The target is a Streptomyces protein containing a peptidase M41 domain. The site in question is a mostly helical surface, where hydrophobic side chains lie among glycines and glutamates.

Target sequence: MSSDISVIEEPSGIAVHEAAHAVIHAVGGGNFRYVTLRPRLAGRSGHVYGVVNAGPAAILAGPLAKAIWEGAEGFLTHMIEQGGCDDIELFFEVVALGEEGEWIERSGELVIKHWDEILMVARMLERRRTLTALQVRAILTELSKETA

The starting design was a 73-residue minibinder with four helices: MRRDPEEVWEEIAREAEEELEAFGISTEGISAVGDVLLAYLVFRRLRARGLLEEFRREDGRERLLEWLRRRRR

Predicted structure:
């Protein structure tokens, strides 16, 4: 097939994870400096830098989006290998007691609603490795024109 | 009371489902969000009971995956 040059870019689970943090934080009006696939010195995984007042939905969005992308079996395998999931543990630390289900449902709804944005940001992360908050918001603005 | 491994599994799975239901998240039907949270709650209970390392050695990962598959029928 000579037309196979149109490569389907399948972003990594790490890219989807970080893209979900960035997108869901941004749609909630949150500020951050950048999102990146470059590991922190000790971490070996991407991160969103400069986050101010991350809400429970944005915190949970990373692992939720990755699990949706890779499947629950992959997520479980990762947890067993890593001895847990830091973002989910942080979610339960910051959420108000008795509000857990409300925030879980909200995070899931936001991830599903903004799934196309998350995947587009994840694909751009694979290409560029790092995106500023302005670049993320530009992607969100462009996609909203398609559905407005 | 003797701790049959299968009984321990069923107890942990039931407790995790009950906790998720207490959060107001339905455990009926297929839901990626529900599956992810159930897996985490099971993992947390295994860790709390000191069973995590035993699970790694005895193919506990395969048991958890089997349990998740049964929920999806």
């Amino acid at each position: 097939m000579s037309s196979d040059i149109s490569v389907i870019e399948e972003p990594s689970g790490i890219a989807v994870h970080e893209a979900a943090h960035a997108v869901i934080h941004a749609v909630g009006g949150g500020n951050f400096r950048y999102v990146t696939l470059r590991p922190r010195l000790a971490g070996r995984s991407g991160h969103v830098y400069g986050v101010v007042n991350a809400g429970p939905a944005a915190i949970l969005a990373g692992p939720l989006a990755k699990a949706i992308w890779e499947g629950a079996e992959g997520f479980l395998t990762h947890m067993i290998e890593q001895g847990g999931c830091d973002d989910i543990e942080l979610f339960f630390e910051v959420v108000a007691l008795g509000e857990e289900g409300e925030w879980i449902e909200r995070s899931g709804e936001l991830v599903i609603k903004h799934w196309d944005e998350i995947l587009m940001v994840a694909r751009m992360l694979e290409r560029r490795r790092t995106l500023t908050a302005l670049q993320v918001r530009a992607i969100l603005t462009e996609l909203s024109k398609e559905t407005a | 009371m003797r701790r049959d491994p299968e009984e321990v599994w069923e107890e942990i799975a039931r407790e995790a489902e009950e906790e998720l239901e207490a959060f107001g998240i339905s455990t009926e039907g297929i839901s990626a969000v529900g599956d992810v949270l159930l897996a985490y709650l099971v993992f947390r209970r295994l860790r709390a009971r000191g069973l995590l390392e035993e699970f790694r050695r005895e193919d506990g990962r395969e048991r958890l995956l089997e349990w998740l598959r049964r929920r999806r029928r």

A script chose the mutations, making each variant from the best design so far. Every structure and outcome here reflects a computed view of the interface, not a laboratory measurement.

## Variant 1: Val33Tyr

Val33, in the binder's second helix, rested against target Leu64. Put simply, Val33Tyr left predicted binding about where it was. The tyrosine kept that contact, reached target Ile104 and Gly108, and hydrogen-bonded to Glu105. The added contacts brought no clear benefit, and valine stayed.

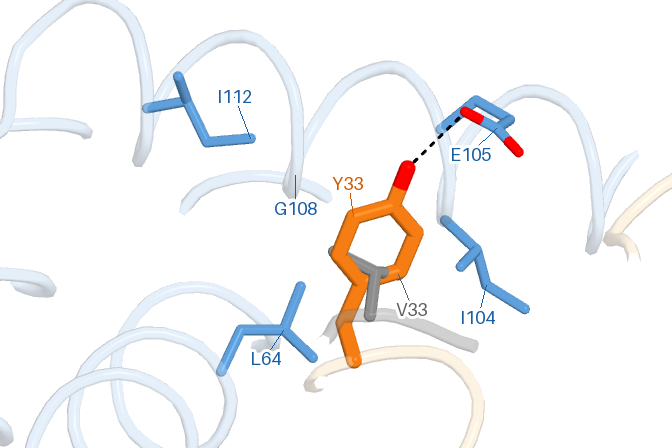
Val33Tyr, with the old side chain in gray, the new in orange, and target residues including Leu64, Ile104 and Glu105 in blue. These views use one predicted model apiece and draw its polar contacts as dashes; the text counts only contacts that most of the models share.

## Variant 2: Ile25Leu, Val36Leu, Tyr40Ser, Arg72Tyr

Binder loop residue Ile25 touched target Ile104 and Glu105. In helix 2, Val36 met target Leu64, Ala67 and Phe75, while Tyr40 lay against target Met79, Ile88, Glu89 and Phe92. Arg72, in helix 4, grazed target Ala72 and Glu73.

Together, the mutations diminished predicted binding and were dropped. The binder could not be placed reliably. Losing the broad ring of Tyr40 is a plausible cause, though it was not tested alone.

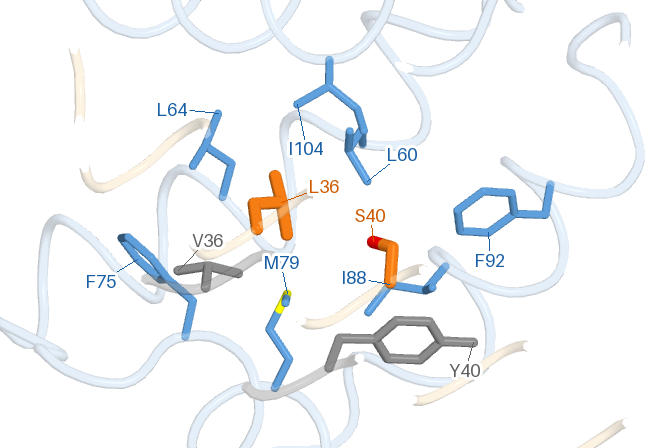
Val36Leu and Tyr40Ser near target Leu64, Phe75, Met79, Ile88 and Phe92.

## Variant 3: Gly29Leu, Leu37Ile

Gly29, in the binder's loop, had no lasting contact, while Leu37 in helix 2 touched target Phe92 and Ile104. The binder bearing both mutations was predicted to stick far better and became the best design so far.

Leu29 brushed target Ile112, Ile37 sat against target Leu60 and Ile104, and binder Phe23 also reached Ile104. Replacing glycine may have steadied the loop, or isoleucine may have fitted the hydrophobic patch better.

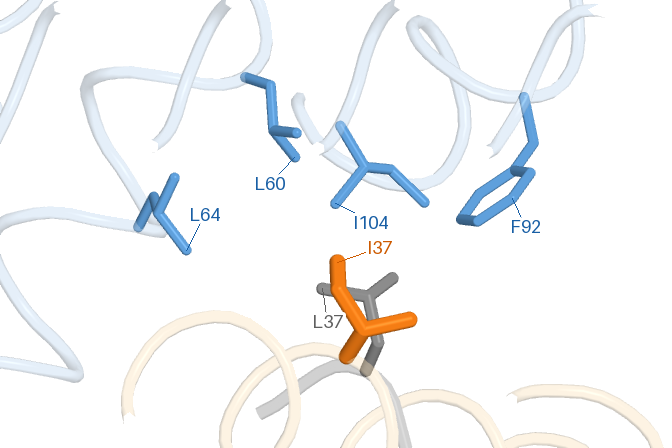
Leu37Ile among target Leu60, Leu64, Phe92 and Ile104.

## Variant 4: Phe43Tyr

Phe43, in binder helix 2, covered target Met79, Ile80, Gly83 and Gly84. The Phe43Tyr variant's modelled grip was no tighter or looser than before, so it was set aside. The new hydroxyl hydrogen-bonded to the backbone of both glycines, perhaps only repaying the cost of leaving water.

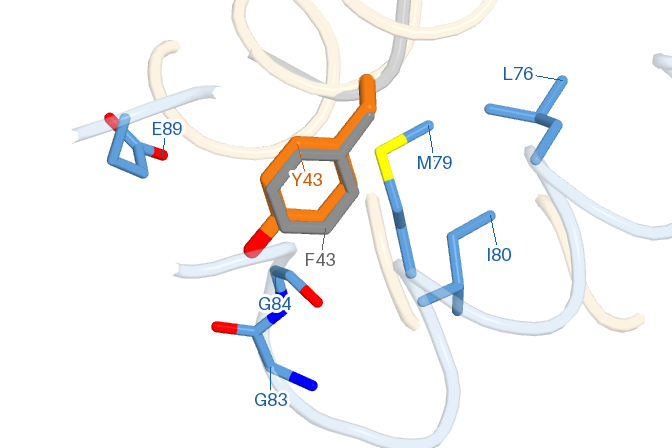
Phe43Tyr beside target Met79, Ile80, Gly83 and Gly84.

## Variant 5: Arg56Gln, Leu65Asp

Arg56, in binder helix 3, leaned on target Ile80 and hydrogen-bonded to its backbone. Leu65, in helix 4, touched target Glu73. The pair of mutations was predicted to be neutral and was not kept. Gln56 preserved both interactions, and Asp65 skimmed target Gly74 and Thr77, suggesting that neither original side chain was essential.

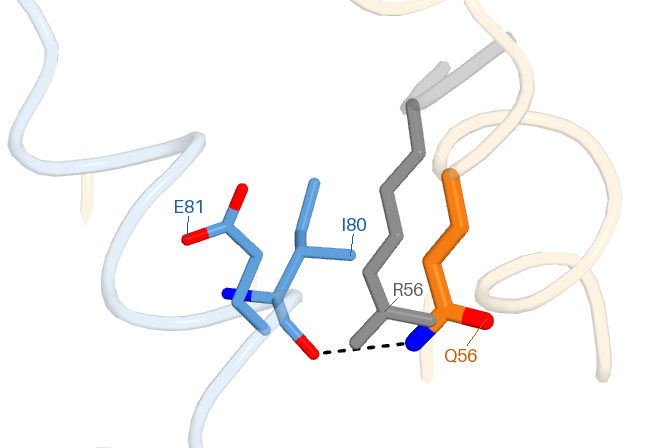
Arg56Gln beside target Ile80 and Glu81.

## Variant 6: Arg56Ala

This mutation removed most of the binder arginine that bonded to target Ile80. In short, the binder was expected to stick just as before. Alanine lost the hydrogen bond and only grazed Ile80, so that bond probably contributed little. Arginine stayed.

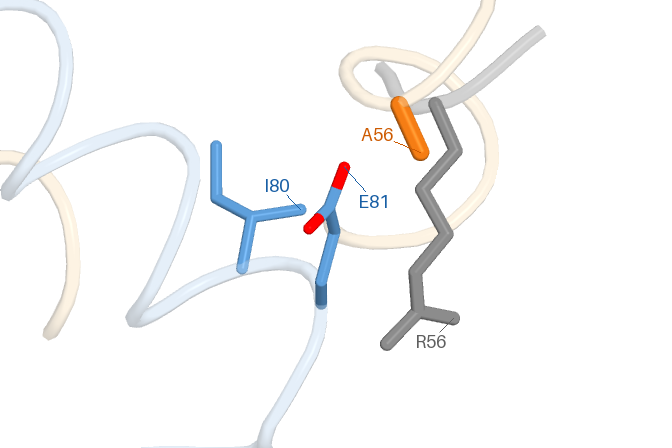
Arg56Ala with target Ile80 and Glu81.

## Variant 7: Phe23Lys, Val36Leu, Leu52Phe, Leu68Tyr

Phe23, in binder helix 1, lay against target Phe92, Glu100 and Ile104, and Val36 against target Leu64, Ala67 and Phe75. Leu52 in helix 3 brushed target Ile80, and Leu68 in helix 4 met target Glu73.

Predicted binding was greatly diminished, and the set was discarded. No dependable bound arrangement emerged. Lysine may have been a poor substitute for a ring among hydrophobic neighbours, but Val36Leu, shared with variant 2, was also a suspect.

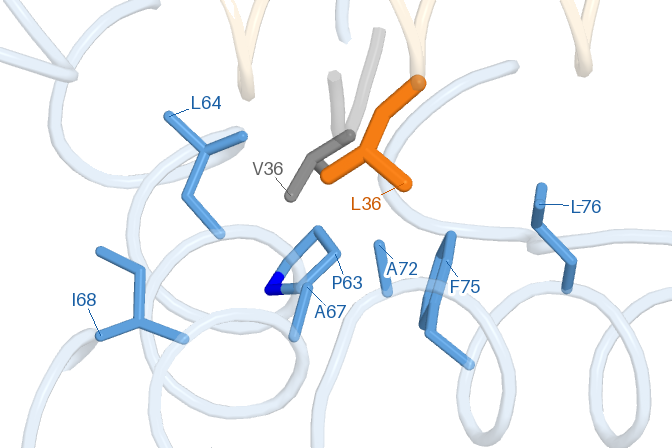
Val36Leu near target Leu64, Ala67, Ile68 and Phe75.

## Variant 8: Arg47Tyr

Arg47, in binder helix 2, formed a salt bridge with target Glu89. The binder bearing Arg47Tyr was predicted to stick about as well as the best design so far, and was not adopted. Tyrosine found no stable partner, while binder Ser26 gained a hydrogen bond to target Glu105. The salt bridge seemed dispensable, or its loss was offset.

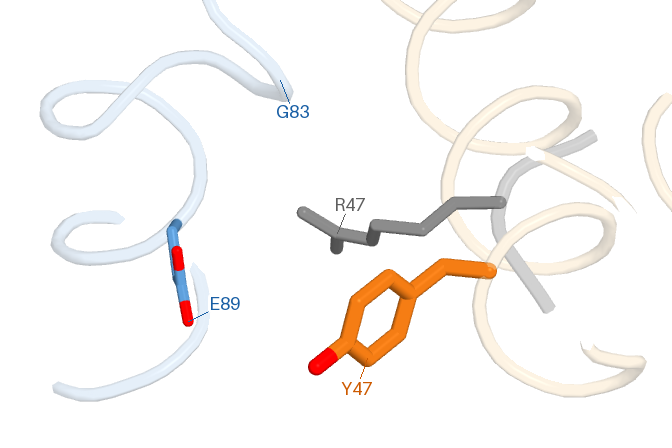
Arg47Tyr with target Gly83 and Glu89.

## Variant 9: Leu52Tyr

Binder Leu52 made only glancing contact with target Ile80. With tyrosine there, the computed grip was essentially unchanged, and leucine stayed. Tyr52 hydrogen-bonded to the backbone of target Ile80 and touched Gly83. Other contacts came and went, including the loss of binder Val36's with target Ala67, so the changes may have cancelled.

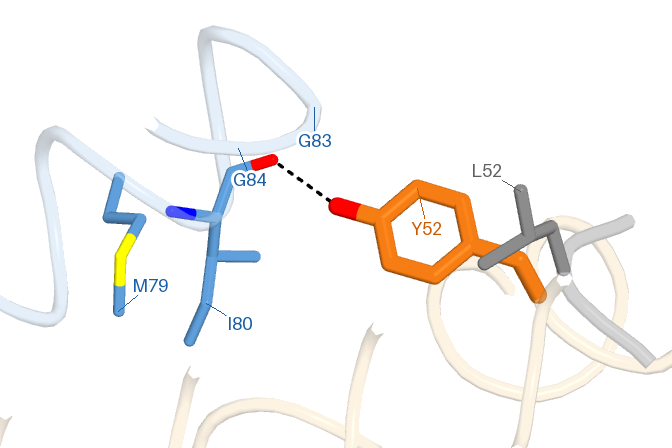
Leu52Tyr near target Ile80 and Gly83, with the old binder laid onto the new pose.

## Variant 10: Phe23Arg, Ile37Phe

Binder Phe23 touched target Phe92, Glu100 and Ile104, while binder Ile37 met target Leu60 and Ile104. These mutations were predicted to be highly detrimental and were dropped. The binder's placement became uncertain. As in variant 7, a positive charge had replaced Phe23, which suggests that the ring mattered, although a bulky Phe37 could also have crowded the interface.

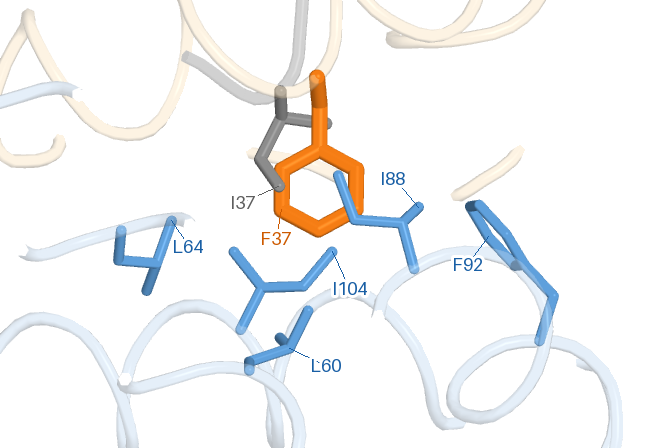
Ile37Phe among target Leu60, Leu64, Ile88, Phe92 and Ile104.

## Variant 11: Ile25Leu

Ile25, in the binder's loop, rested on target Ile104 and Glu105. Put simply, Ile25Leu made the binder stick more tightly in the prediction, and it was carried forward.

Leucine kept both contacts and added target Gly101. Elsewhere, binder Ser26 bonded to target Glu105 and binder Val33 reached target Ile68, though contacts with target Leu60 and Ile112 were lost. Branching farther from the backbone may have let leucine settle over the small glycine. Variant 2's setback therefore probably came from its other mutations.

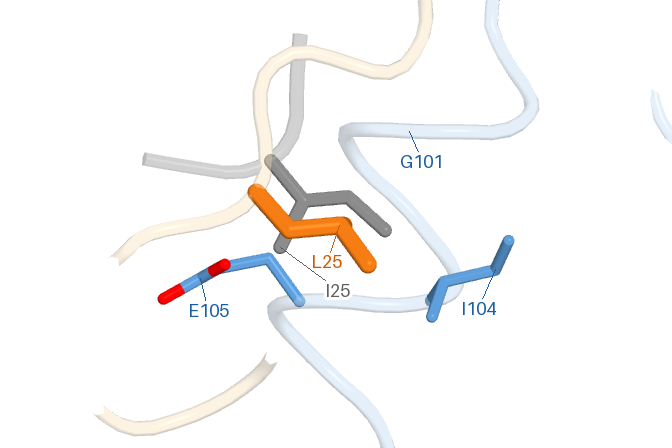
Ile25Leu against target Gly101, Ile104 and Glu105.

## Variant 12: Ile30Pro, Ala39Ser, Phe43Tyr, Leu64Lys

Binder loop residue Ile30 now had no persistent contact. The binder's Ala39 (helix 2) and Leu64 (helix 4) touched target Leu76, and Phe43 still covered the patch around target Ile80. Predicted binding was enhanced by the combination, which became the best design so far.

Pro30 nestled against target Ile68 and Ile112, and Ser39 met target Phe75 and Leu76. Tyr43 bonded to the backbone of target Gly83 and Gly84, while Lys64 had no regular partner. Proline may have stiffened the loop in a useful shape, but its effect was not isolated.

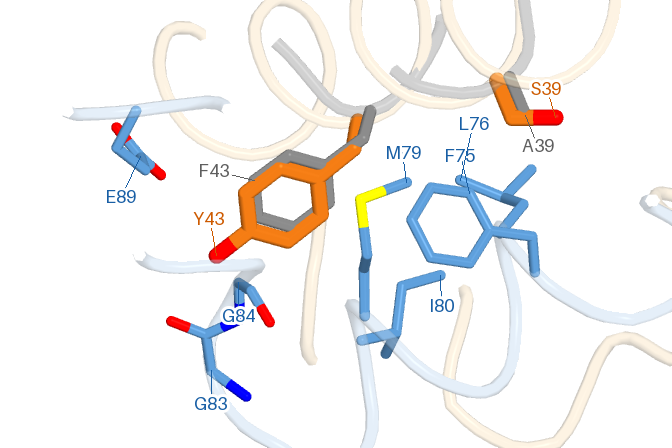
Phe43Tyr and Ala39Ser near target Phe75, Leu76, Met79, Gly83 and Gly84.

## Variant 13: Leu29Gly, Tyr43Phe, Phe55Leu, Glu62Arg

Binder Leu29 now lay on target Glu105 and Gly108, Tyr43 bonded to target Gly83 and Gly84, and Phe55 in helix 3 grazed target Ile80. Glu62, in helix 4, hydrogen-bonded to the backbone of target Gly74, Leu76 and Thr77. The mutated binder was predicted to stick less well and was dropped.

Gly29 and Arg62 lost their hold on the target, whereas Phe43 kept its ring contacts and Leu55 met target Ile80. Since the swap at position 43 had been neutral in variant 4, positions 29 and 62 were likelier causes.

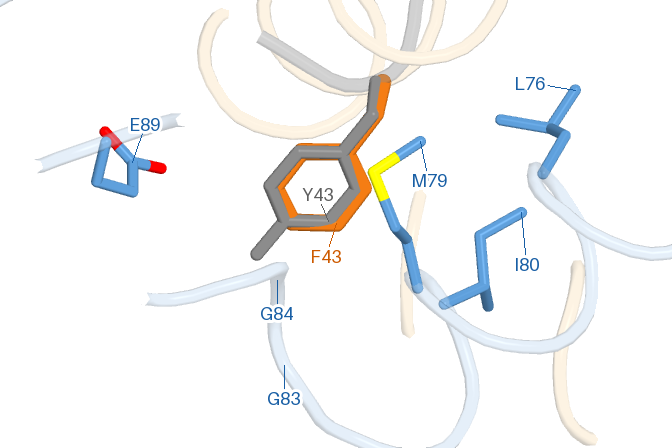
Tyr43Phe beside target Met79, Ile80, Gly83 and Gly84.

## Variant 14: Pro30Lys, Ile37Thr, Phe55Trp, Arg69Lys

Binder Pro30 touched target Ile68 and Ile112, Ile37 met target Leu60 and Ile104, and Phe55 brushed target Ile80. Arg69, in helix 4, bonded to the backbone of target Ala72. This variant's modelled grip was looser, and it was not kept.

Lys30 made no lasting contact, and Thr37 only skimmed target Ile104. Those hydrophobic losses probably dominated, even though Trp55 reached target Leu76 and Ile80 and Lys69 kept the backbone bond.

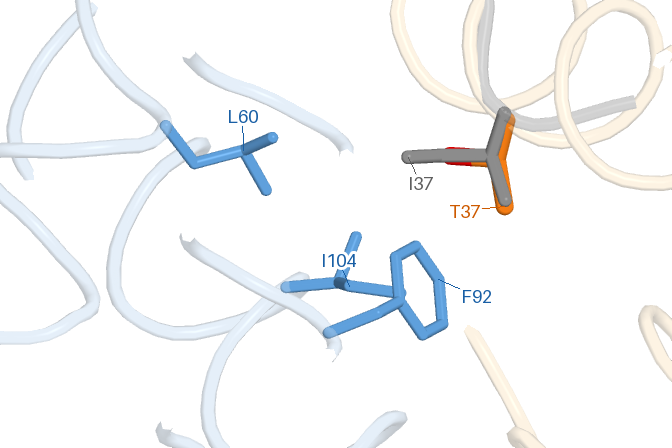
Ile37Thr near target Leu60, Phe92 and Ile104.

## Variant 15: Leu29Asn, Val36Tyr

Binder Leu29 rested on target Glu105 and Gly108, and Val36 on target Ala67 and Phe75. The mutations were predicted to be detrimental and were discarded.

Tyr36 added target Pro63, Met79 and Ile88 to its contacts, but Asn29 disengaged, and binder Leu25, Ser26 and Pro30 also lost contacts. The loop may have needed its leucine, or the large tyrosine may have shifted the binder.

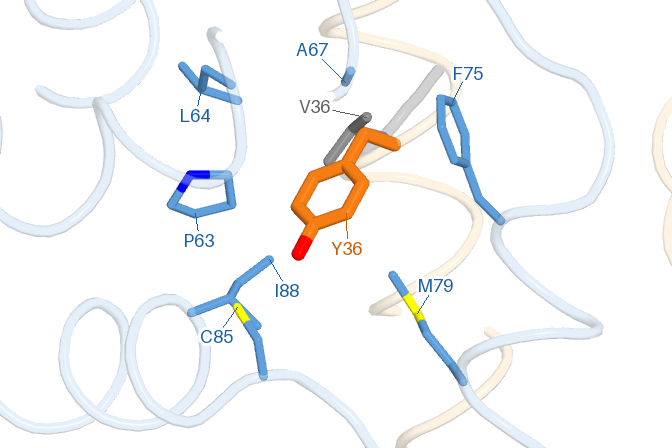
Val36Tyr among target Pro63, Ala67, Phe75, Met79 and Ile88.

## Variant 16: Tyr43Phe, Leu46Ile

In binder helix 2, Tyr43 bonded to target Gly83 and Gly84, and Leu46 lightly touched target Leu76 and Ile80. In brief, the mutated binder was expected to stick just as before, and it was not adopted. Phe43 covered the same patch without hydrogen bonds, and Ile46 remained peripheral. Again, the hydroxyl appeared optional.

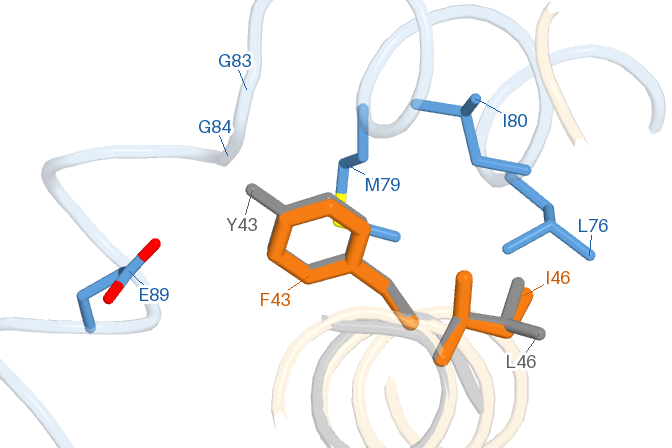
Tyr43Phe and Leu46Ile near target Leu76, Met79, Ile80, Gly83 and Gly84.

## Variant 17: Ala13Gly

Ala13, in binder helix 1, had no regular contact with the target. Predicted binding was unaffected by Ala13Gly, and alanine stayed. Glycine made no lasting contact either, which probably explains the indifference.

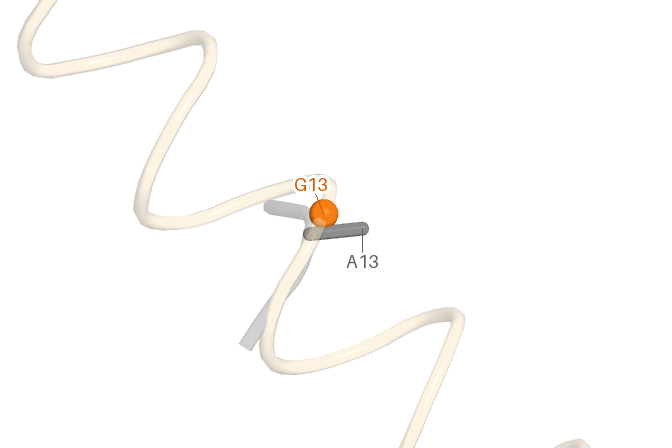
Ala13Gly, with no target residue close enough to draw.

## What the predictions favor

The best design overall was variant 12, with far better predicted binding than the start. It carried Ile25Leu, Gly29Leu, Ile30Pro, Leu37Ile, Ala39Ser, Phe43Tyr and Leu64Lys, and its interface was modelled with confidence.

Final sequence: MRRDPEEVWEEIAREAEEELEAFGLSTELPSAVGDVILSYLVYRRLRARGLLEEFRREDGRERKLEWLRRRRR

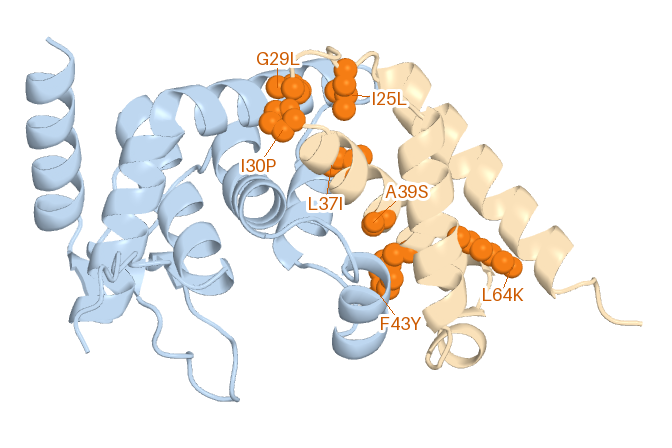
The final complex, with the target pale blue, the binder pale orange and side chains that differ from the start as orange spheres.

The predictions favor hydrophobic coverage around target Ile104, supplied by the binder's Phe23, Leu25 and Ile37. They also favor a nonpolar binder loop, with Leu29 over target Gly108 and Pro30 against target Ile68 and Ile112. Of these choices, only Leu25 was isolated as a gain; the rest are inferred from combined mutations.

Along binder helix 2, the favored pattern is a compact Val36, a broad aromatic Tyr40 against target Met79, Ile88 and Phe92, and either phenylalanine or tyrosine at 43. In helix 4, Glu62 seems worth keeping for its bonds to the target backbone. Binder positions 33, 47, 52 and 56 tolerated the substitutions tried, and extra hydrogen bonds alone did not ensure a predicted gain.

The binder changes to avoid, each seen only alongside other mutations, are above all a positive charge at 23 or phenylalanine at 37, followed by a larger residue at 36, glycine or asparagine at 29, lysine at 30, threonine at 37, serine at 40 and arginine at 62.